The target is a bacterial protein of the PqqD family, and the binder is an antibody Fv.

Target sequence: MTWQEGIDTLIRLMKGVLTMASQVRIPDSIAVHDLQGELLLLNSATGVSVSLDPMGTRMWLLIQEHHALDKVLDALLHEYDVTEAQCVHDLLSFVARMLEEGFIETGDVETS

Starting design: VH: QVQLQESGPGLVKPSETLSLTCAVSGYSIEDLLSWGWIRQPPGKGLEWIGSIFFGGTTNYNPSLKSRVTISVDTSKNQFSLKLSSVTAADTAVYYCAGVTFSTDALGNWGQGTLVTVSS VL: QSVLTQPPSVSAAPGQKVTISCSGSSSNKGIKFVSWYQQLPGTAPKLLIYDNNKRPSGIPDRFSGSKSGTSATLGITGLQTGDEADYYCGTHKKYGVVVFGGGTKLEIK

Structure prediction before any mutation:
């Protein structure tokens, strides 16, 4: 699978679910443990846990702070010396995994 | 193979709006990292006009920002340029171009279309 | 908007090599990723180099790129008369923003 085919697959899986301007939220059922600077997430509703590497930990913290994926992307682009293509790919991969495993949810209701 | 083709009037009167469309084939524009417009006045260099970035963020050249709008029609796999209040200084070859994730640069260009602003 | 400086022209004989520089001003902090474009007479620009030193498929290895600090260099070896063109550097800011250099005309004598 080429790099482009991988990103196209991620984009297609996420279409109709959210845009980069959409907000995501962390459900109350998620427990977060700091294990020597890396986060361990536990979904108490499903019993699933995941350990985040340093990049995943940073993405999680940015989601927690900003909620909107475009703001998370902007922060990552300022903090890391990576191409925009790589940064978007890594963020989409992380978000897709977190959505699939129930560690984040889309924001379905707007307050405006 | 991604292919881009500009279309629109080649002659525009001063003070009117320049309007161009870029048709994209071989790829969905929603799957590009970015897509946008560049122009080149005769005998001069390349000038970036504006782009739409993955996720919908739009950015414009500050010198043109008050006069330019770039939009997308995903159902037709097309994006467009509107440049208002044109003068002779807006005479140029206009290119549409796209950035795929694999190259992270303007790897796909249309052939260009000359737009002349004249009375 | 452009703050990338290129020499207006360079020239060389067939079979020789040439380099074309692209320099950022002090206000161009973080020129991280540079691309190079060839524009043959009467044609659209074509991507030669991306991500400082990578070649798209179909670009021969006699075209090369490098970057050091705020300066980038396009190298062309084994010059051919078909290489006579204008060459532009470009740097990608964020969110699809592109800054082009002023262009360099390559003359083959």
């Amino acid at each position: 699978m080429t790099w482009q085919e991988g990103i196209d697959t991620l984009i297609r899986l996420m279409k109709g679910v959210l845009t980069m301007a959409s907000q995501v939220r962390i459900p109350d059922s998620i427990a977060v443990h700091d294990l020597q600077g890396e986060l361990l997430l536990l979904n108490s509703a499903t019993g699933v846990s995941v350990s985040l590497d340093p990049m995943g930990t940073r993405m999680w913290l940015l989601i927690q702070e900003h909620h909107a994926l475009d703001k998370v992307l902007d922060a990552l682009l300022h903090e890391y010396d990576v191409t925009e293509a790589q940064c978007v790919h890594d963020l989409l991969s992380f978000v897709a995994r977190m959505l699939e495993e129930g560690f984040i949810e889309t924001g379905d209701v707007e307050t405006s | 193979q991604v292919q881009l083709q500009e279309s629109g009037p080649g002659l525009v009167k001063p003070s009117e709006t320049l309007s161009l469309t870029c048709a994209v084939s071989g790829y969905s524009i929603e799957d590009l990292l970015s897509w946008g417009w560049i122009r080149q006045p005769p005998g001069k260099g390349l000038e970036w006009i504006g782009s739409i970035f993955f996720g919908g963020t739009t950015n414009y050249n500050p010198s043109l920002k008050s006069r330019v709008t770039i939009s997308v029609d995903t159902s037709k796999n097309q994006f467009s340029l509107k440049l208002s209040s044109v003068t002779a200084a807006d005479t140029a070859v206009y290119y549409c171009a796209g950035v795929t994730f694999s190259t992270d640069a303007l790897g796909n260009w249309g052939q260009g279309t000359l737009v002349t602003v004249s009375s | 908007q452009s703050v990338l400086t290129q020499p207006p022209s360079v020239s060389a004989a067939p079979g020789q090599k040439v380099t074309i520089s692209c320099s950022g001003s002090s206000s161009n902090k973080g020129i991280k990723f540079v691309s190079w474009y060839q524009q043959l007479p009467g044609t659209a620009p074509k991507l030669l180099i991306y991500d400082n030193n990578k070649r798209p498929s179909g670009i021969p290895d006699r075209f090369s790129g490098s970057k050091s600090g705020t300066s980038a260099t396009l190298g062309i070896t084994g010059l051919q008369t078909g290489d006579e063109a204008d060459y532009y550097c470009g740097t990608h800011k964020k969110y699809g923003v592109v800054v082009f250099g002023g262009g360099t005309k390559l003359e083959i004598k």

The site spans an N-terminal helix (Trp3 to Met14), the loop around Met20, and a helix–loop–helix stretch from Asp70 to His89. Heavy- and light-chain residues carry the prefixes H: and L:, while target residues have none; numbering is sequential along each chain. All structures and binding outcomes here are computed, not measured. Each trial is compared with its parent, the best design so far.

## Trial 1

H:F53G with H:S102G is predicted to be strongly deleterious. In the parent, H:Phe53 lies against Leu73 and Glu84, and H:Ser102 has a backbone hydrogen bond with Gln4. The variant cannot be placed reliably, perhaps because glycines remove packing and loosen both loops.

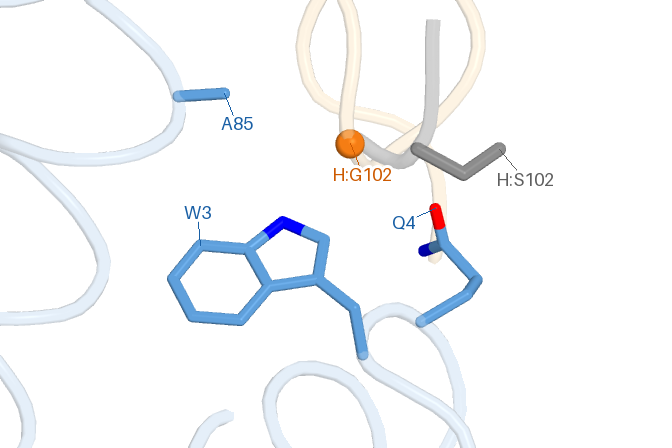
H:S102G near Trp3, Gln4 and Ala85, overlaid on the parent's pose, with the old side chain gray, the new orange and target residues blue. These views use one predicted model apiece and draw its polar contacts as dashes; the description keeps to bonds found in a majority of the models.

## Trial 2

H:G55I and L:F33V bring a large predicted loss. H:Gly55 only grazes Met20, whereas L:Phe33 covers Val82 and Thr83. No dependable complex emerges; valine may be too short to replace the ring, or isoleucine may strain CDR-H2.

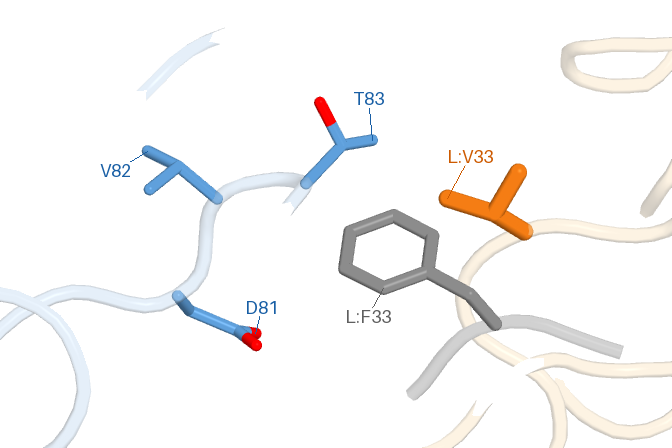
L:F33V beside Asp81, Val82 and Thr83.

## Trial 3

H:Y27H, H:D104G and L:Y95N are expected to hurt severely. The original residues all form hydrogen bonds: H:Tyr27 with Gln4 and Asp8, H:Asp104 with the Glu84 backbone, and L:Tyr95 with Asp74 and Glu84. The smaller replacements may fail to maintain these, though the resulting pose is too uncertain to tell.

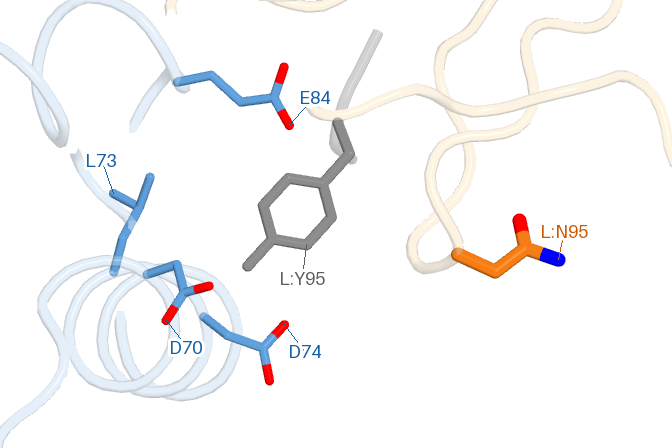
L:Y95N near Asp70, Leu73, Asp74 and Glu84, overlaid on the parent's pose.

## Trial 4

With H:Y27T, H:F54L and H:G55S, predicted binding is greatly reduced. The rings removed are H:Tyr27, against Gln4, and H:Phe54, in a hydrophobic patch of Ile11, Met20, Val88 and Leu92. Lost packing is a plausible cause, but no trustworthy pose is available.

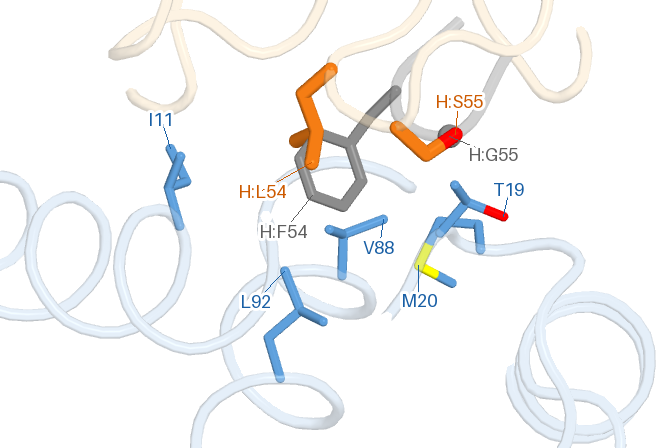
H:F54L and H:G55S with Ile11, Thr19, Met20, Val88 and Leu92.

## Trial 5

H:F54L, H:G55L and H:D104S are expected to reduce affinity. H:Leu54 retains only Met20 from the hydrophobic patch, and H:Leu55 finds no stable partner. H:Ser104 touches Thr83 but lacks the aspartate's bond to the Glu84 backbone. H:Asp31 also leaves Ile11, so the weakening appears dispersed.

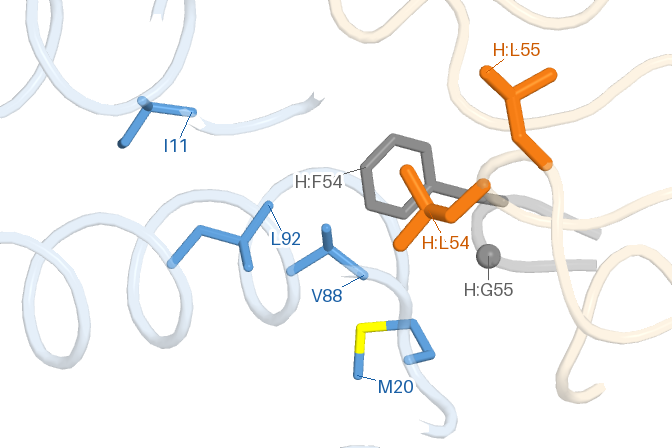
H:F54L and H:G55L with Ile11, Met20, Val88 and Leu92.

## Trial 6

H:F101V with L:K94R gives a steep predicted loss. H:Phe101 bridges Ile7 and Ile11 on one helix and Ala85 and Val88 on another, while L:Lys94 bonds to Asp74 and His78. The variant's placement is unreliable. Since arginine preserves the charge, the shrinking at H:101 is the likelier cause.

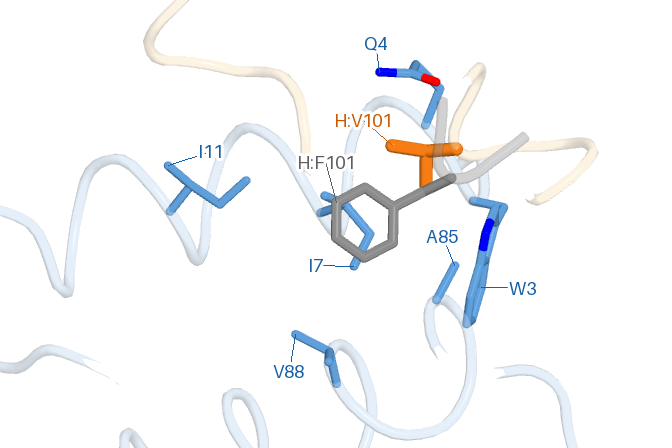
H:F101V among Trp3, Gln4, Ile7, Ile11, Ala85 and Val88.

## Trial 7

H:L33A and H:T100M are predicted to be highly deleterious. H:Leu33 rests on Glu84 and Ala85, and H:Thr100 merely brushes Gln4. Alanine could leave a gap and methionine could crowd CDR-H3, but the complex is too uncertain to distinguish these possibilities.

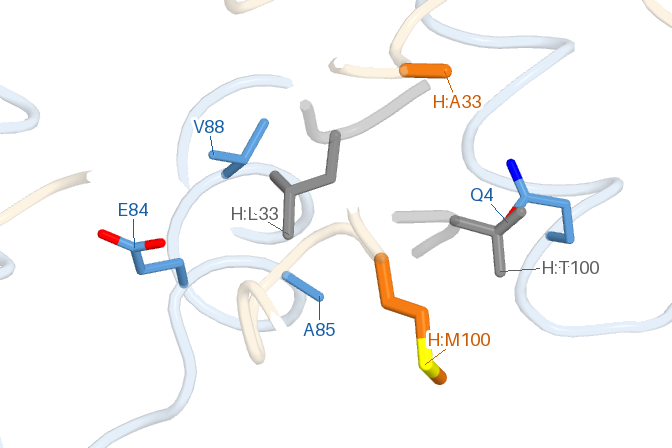
H:L33A and H:T100M near Gln4, Glu84, Ala85 and Val88, overlaid on the parent's pose.

## Trial 8

H:D31L, H:F101I and L:Y95N sharply reduce predicted binding. Leucine removes the like-charge pairing of H:Asp31 with Asp8, but also its salt bridge to Lys15. The aromatic rings between the helices and against Asp74 go too. No credible pose remains from which to apportion the loss.

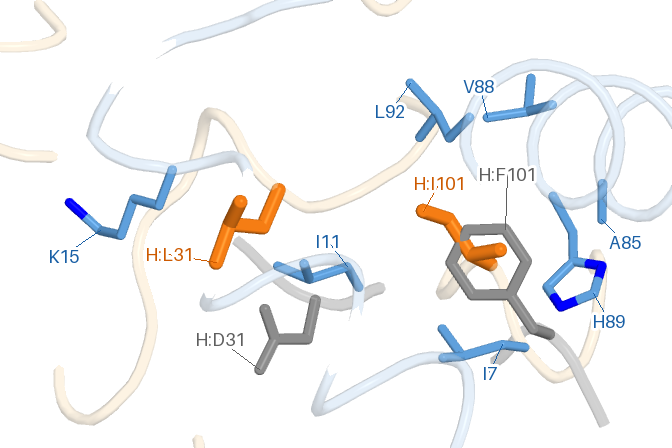
H:F101I and H:D31L with Ile7, Ile11, Lys15, Ala85, Val88, His89 and Leu92.

## Trial 9

H:G55L and L:Y95R improve predicted binding. H:Leu55 now packs against Thr19 and Met20, which glycine hardly reached. Where tyrosine hydrogen-bonded to Asp74, L:Arg95 forms salt bridges with Asp74 and Glu84, bonds to the Asp70 backbone and lies along Leu73, keeping the backbone bond with Glu84. A long cation seems well suited to this acidic surface, although the mutations are not tested separately. Both are carried forward.

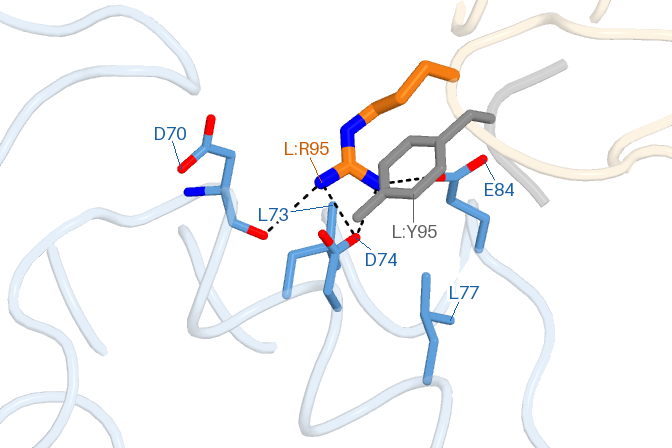
L:Y95R with Asp70, Leu73, Asp74, Leu77 and Glu84.

## Trial 10

H:L33T, L:F33Y and L:K94N are expected to hurt substantially. In the new parent, H:Leu33 contacts Ala85, L:Phe33 covers Asp81 to Thr83, and L:Lys94 pairs with Asp74. Asparagine cannot form that salt bridge, and the other mutations add polar groups at packing positions. Any of these could explain the failure to model a convincing complex.

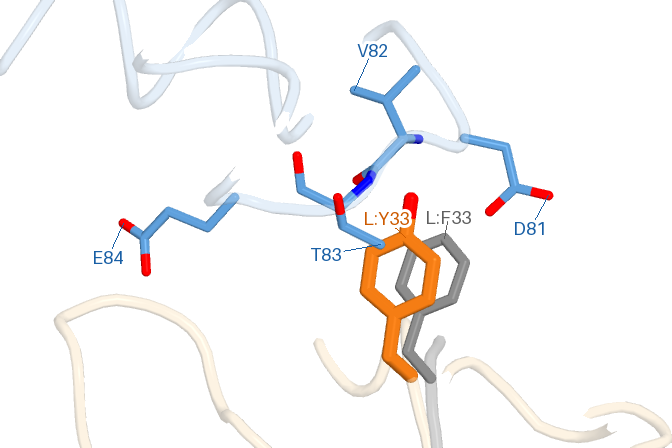
L:F33Y near Asp81, Val82, Thr83 and Glu84, overlaid on the parent's pose.

## Trial 11

H:T100S with L:G96N produces a predicted loss. Serine gives up the threonine's faint contact with Gln4, while L:Asn96 gains a backbone hydrogen bond with Glu84, which glycine scarcely touched. L:Lys32, however, loses its bond to the Tyr80 backbone, suggesting an unfavorable shift of the light chain.

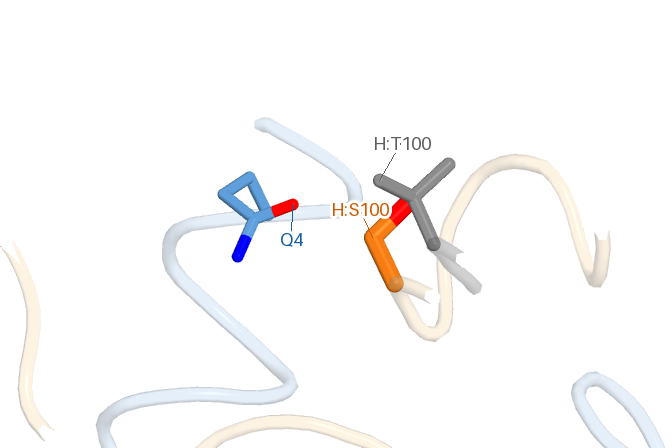
H:T100S beside Gln4.

## Trial 12

H:L55F and L:F33V are expected to reduce affinity greatly. Residue H:55 moves from Thr19 and Met20 to Leu69, Asp70 and Leu73, and L:Val33 keeps only a marginal contact with Thr83. L:Lys32 loses its bonds to the Leu77 and Tyr80 backbones. Despite gains at H:Phe53 and H:Ser102, the binder appears to have shifted and loosened its hold on the Asp81–Thr83 loop.

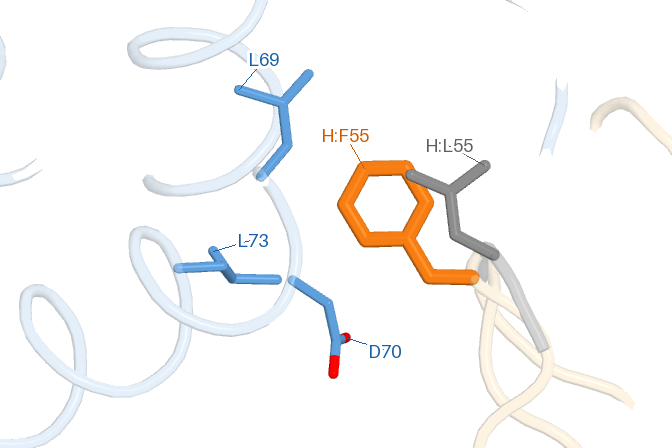
H:L55F with Leu69, Asp70 and Leu73, the parent overlaid on the new pose.

## Trial 13

Predicted binding is reduced by H:L55G, H:D104S and L:H92N. Glycine largely relinquishes Thr19 and Met20, and H:Ser104 lacks the aspartate's bonds to the Glu84 and Ala85 backbones. Neither residue at L:92 steadily contacts the target. H:Phe53 gains Leu73, but L:Arg95 loses both that contact and its Glu84 salt bridge, probably adding to the cost.

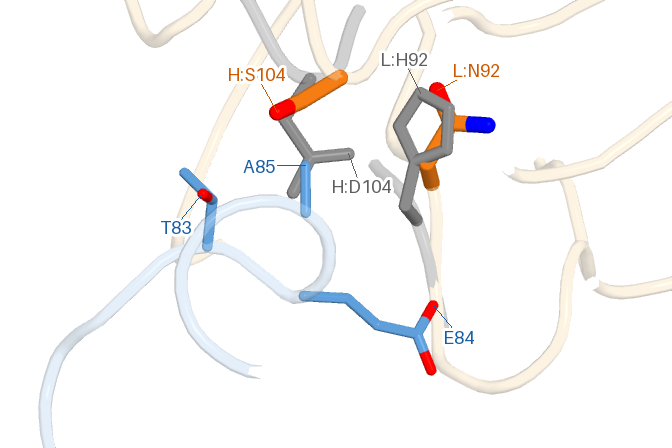
H:D104S and L:H92N with Thr83, Glu84 and Ala85.

## Trial 14

H:F101W, H:S102D and L:K94R give a predicted gain. H:Trp101 keeps the phenylalanine's contacts with Ile7, Ala85 and Val88 and extends to Trp3 and His89, apparently filling the space between the helices better. H:Asp102 packs against Trp3, which serine only skimmed. L:Arg94 preserves the Asp74 salt bridge and adds packing on Asp74 and Leu77. All three enter the parent, their individual contributions unresolved.

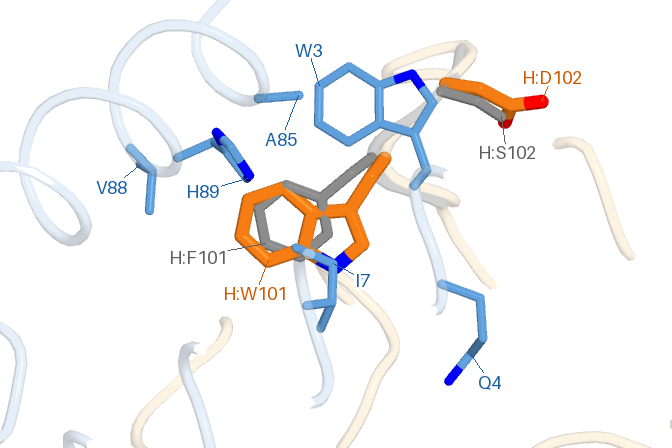
H:F101W and H:S102D with Trp3, Gln4, Ile7, Ala85, Val88 and His89.

## Trial 15

H:F54L, H:G56E and H:D102E are predicted to be beneficial. Leucine at H:54 exchanges Ile11 and Leu92 for Leu10 and Met20. H:Glu56, replacing a glycine without steady contacts, lies against Met14 and Thr19 and hydrogen-bonds to the Met20 backbone. H:Glu102 stays on Trp3. H:Tyr27 leaves Gln4, but H:Asp31 escapes the like charge of Asp8. H:F54L accompanied predicted losses in trials 4 and 5, so its value may depend on its neighbors. All three mutations are retained.

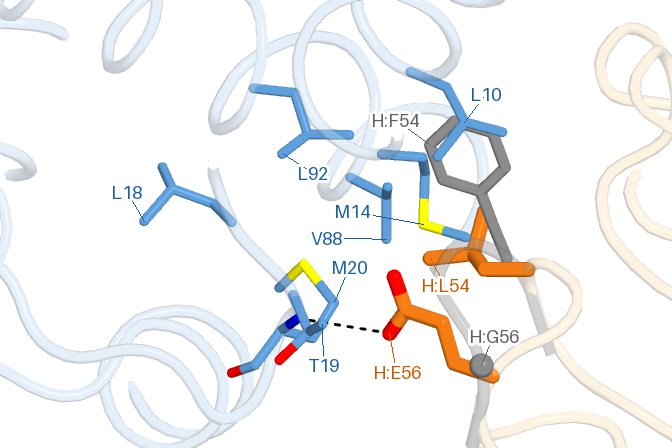
H:F54L and H:G56E with Leu10, Met14, Leu18, Thr19, Met20, Val88 and Leu92.

## Trial 16

H:E56G, H:W101F and H:E102T cause a large predicted loss. H:Gly56 and H:Thr102 make no lasting contacts, H:Phe101 falls short of Trp3, Leu10 and His89, and L:Arg95 leaves Leu73. The result is consistent with long or bulky side chains being needed to secure the N-terminal helix and the following loop.

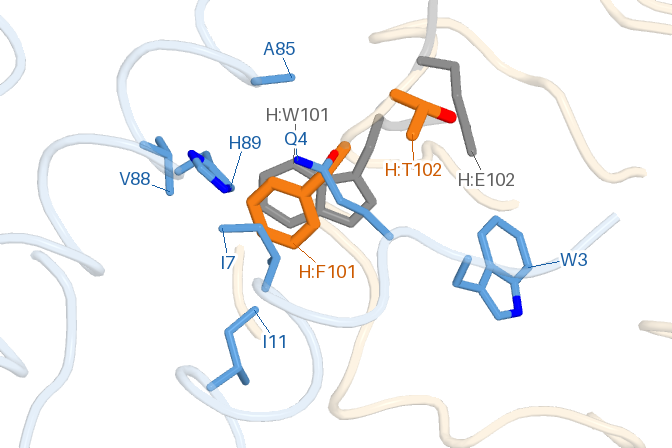
H:W101F and H:E102T with Trp3, Gln4, Ile7, Ile11, Ala85, Val88 and His89.

## What the predictions favor

The best design comes from trial 15 and carries H:F54L, H:G55L, H:G56E, H:F101W, H:S102E, L:K94R and L:Y95R. Its interface is modelled with confidence, and its predicted binding is far better than that of the starting design.

Final design: VH: QVQLQESGPGLVKPSETLSLTCAVSGYSIEDLLSWGWIRQPPGKGLEWIGSIFLLETTNYNPSLKSRVTISVDTSKNQFSLKLSSVTAADTAVYYCAGVTWETDALGNWGQGTLVTVSS VL: QSVLTQPPSVSAAPGQKVTISCSGSSSNKGIKFVSWYQQLPGTAPKLLIYDNNKRPSGIPDRFSGSKSGTSATLGITGLQTGDEADYYCGTHKRRGVVVFGGGTKLEIK

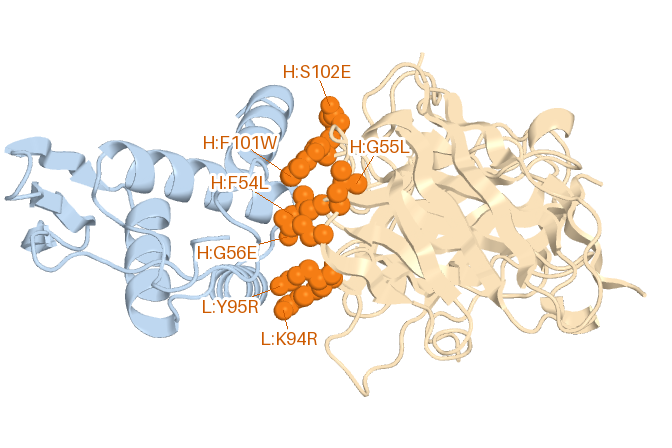
The final complex, with the target pale blue, the binder pale orange and side chains that differ from the start as orange spheres.

Because mutations were always combined, the preferences at single positions are inferences. The predictions favor a large aromatic at H:101, ideally tryptophan, between the helices bearing Ile7 and Val88, with H:Glu102 alongside on Trp3. They favor arginines at L:94 and L:95, whose charges meet Asp74 and Glu84 while their long side chains cover Leu77 and Leu73. Around Met20, they favor leucine at H:54 together with a glutamate at H:56 that reaches the target backbone; H:Leu55 is retained but is not among the final contacts.

The stretch from Asp81 to Ala85 appears best served by the original residues: phenylalanine at L:33 and H:53, leucine at H:33, and aspartate at H:104 for its backbone hydrogen bonds. The predictions disfavor combinations that put valine or isoleucine at H:101, shrink those original residues, place asparagine at L:94 or L:95, or put isoleucine or phenylalanine at H:55.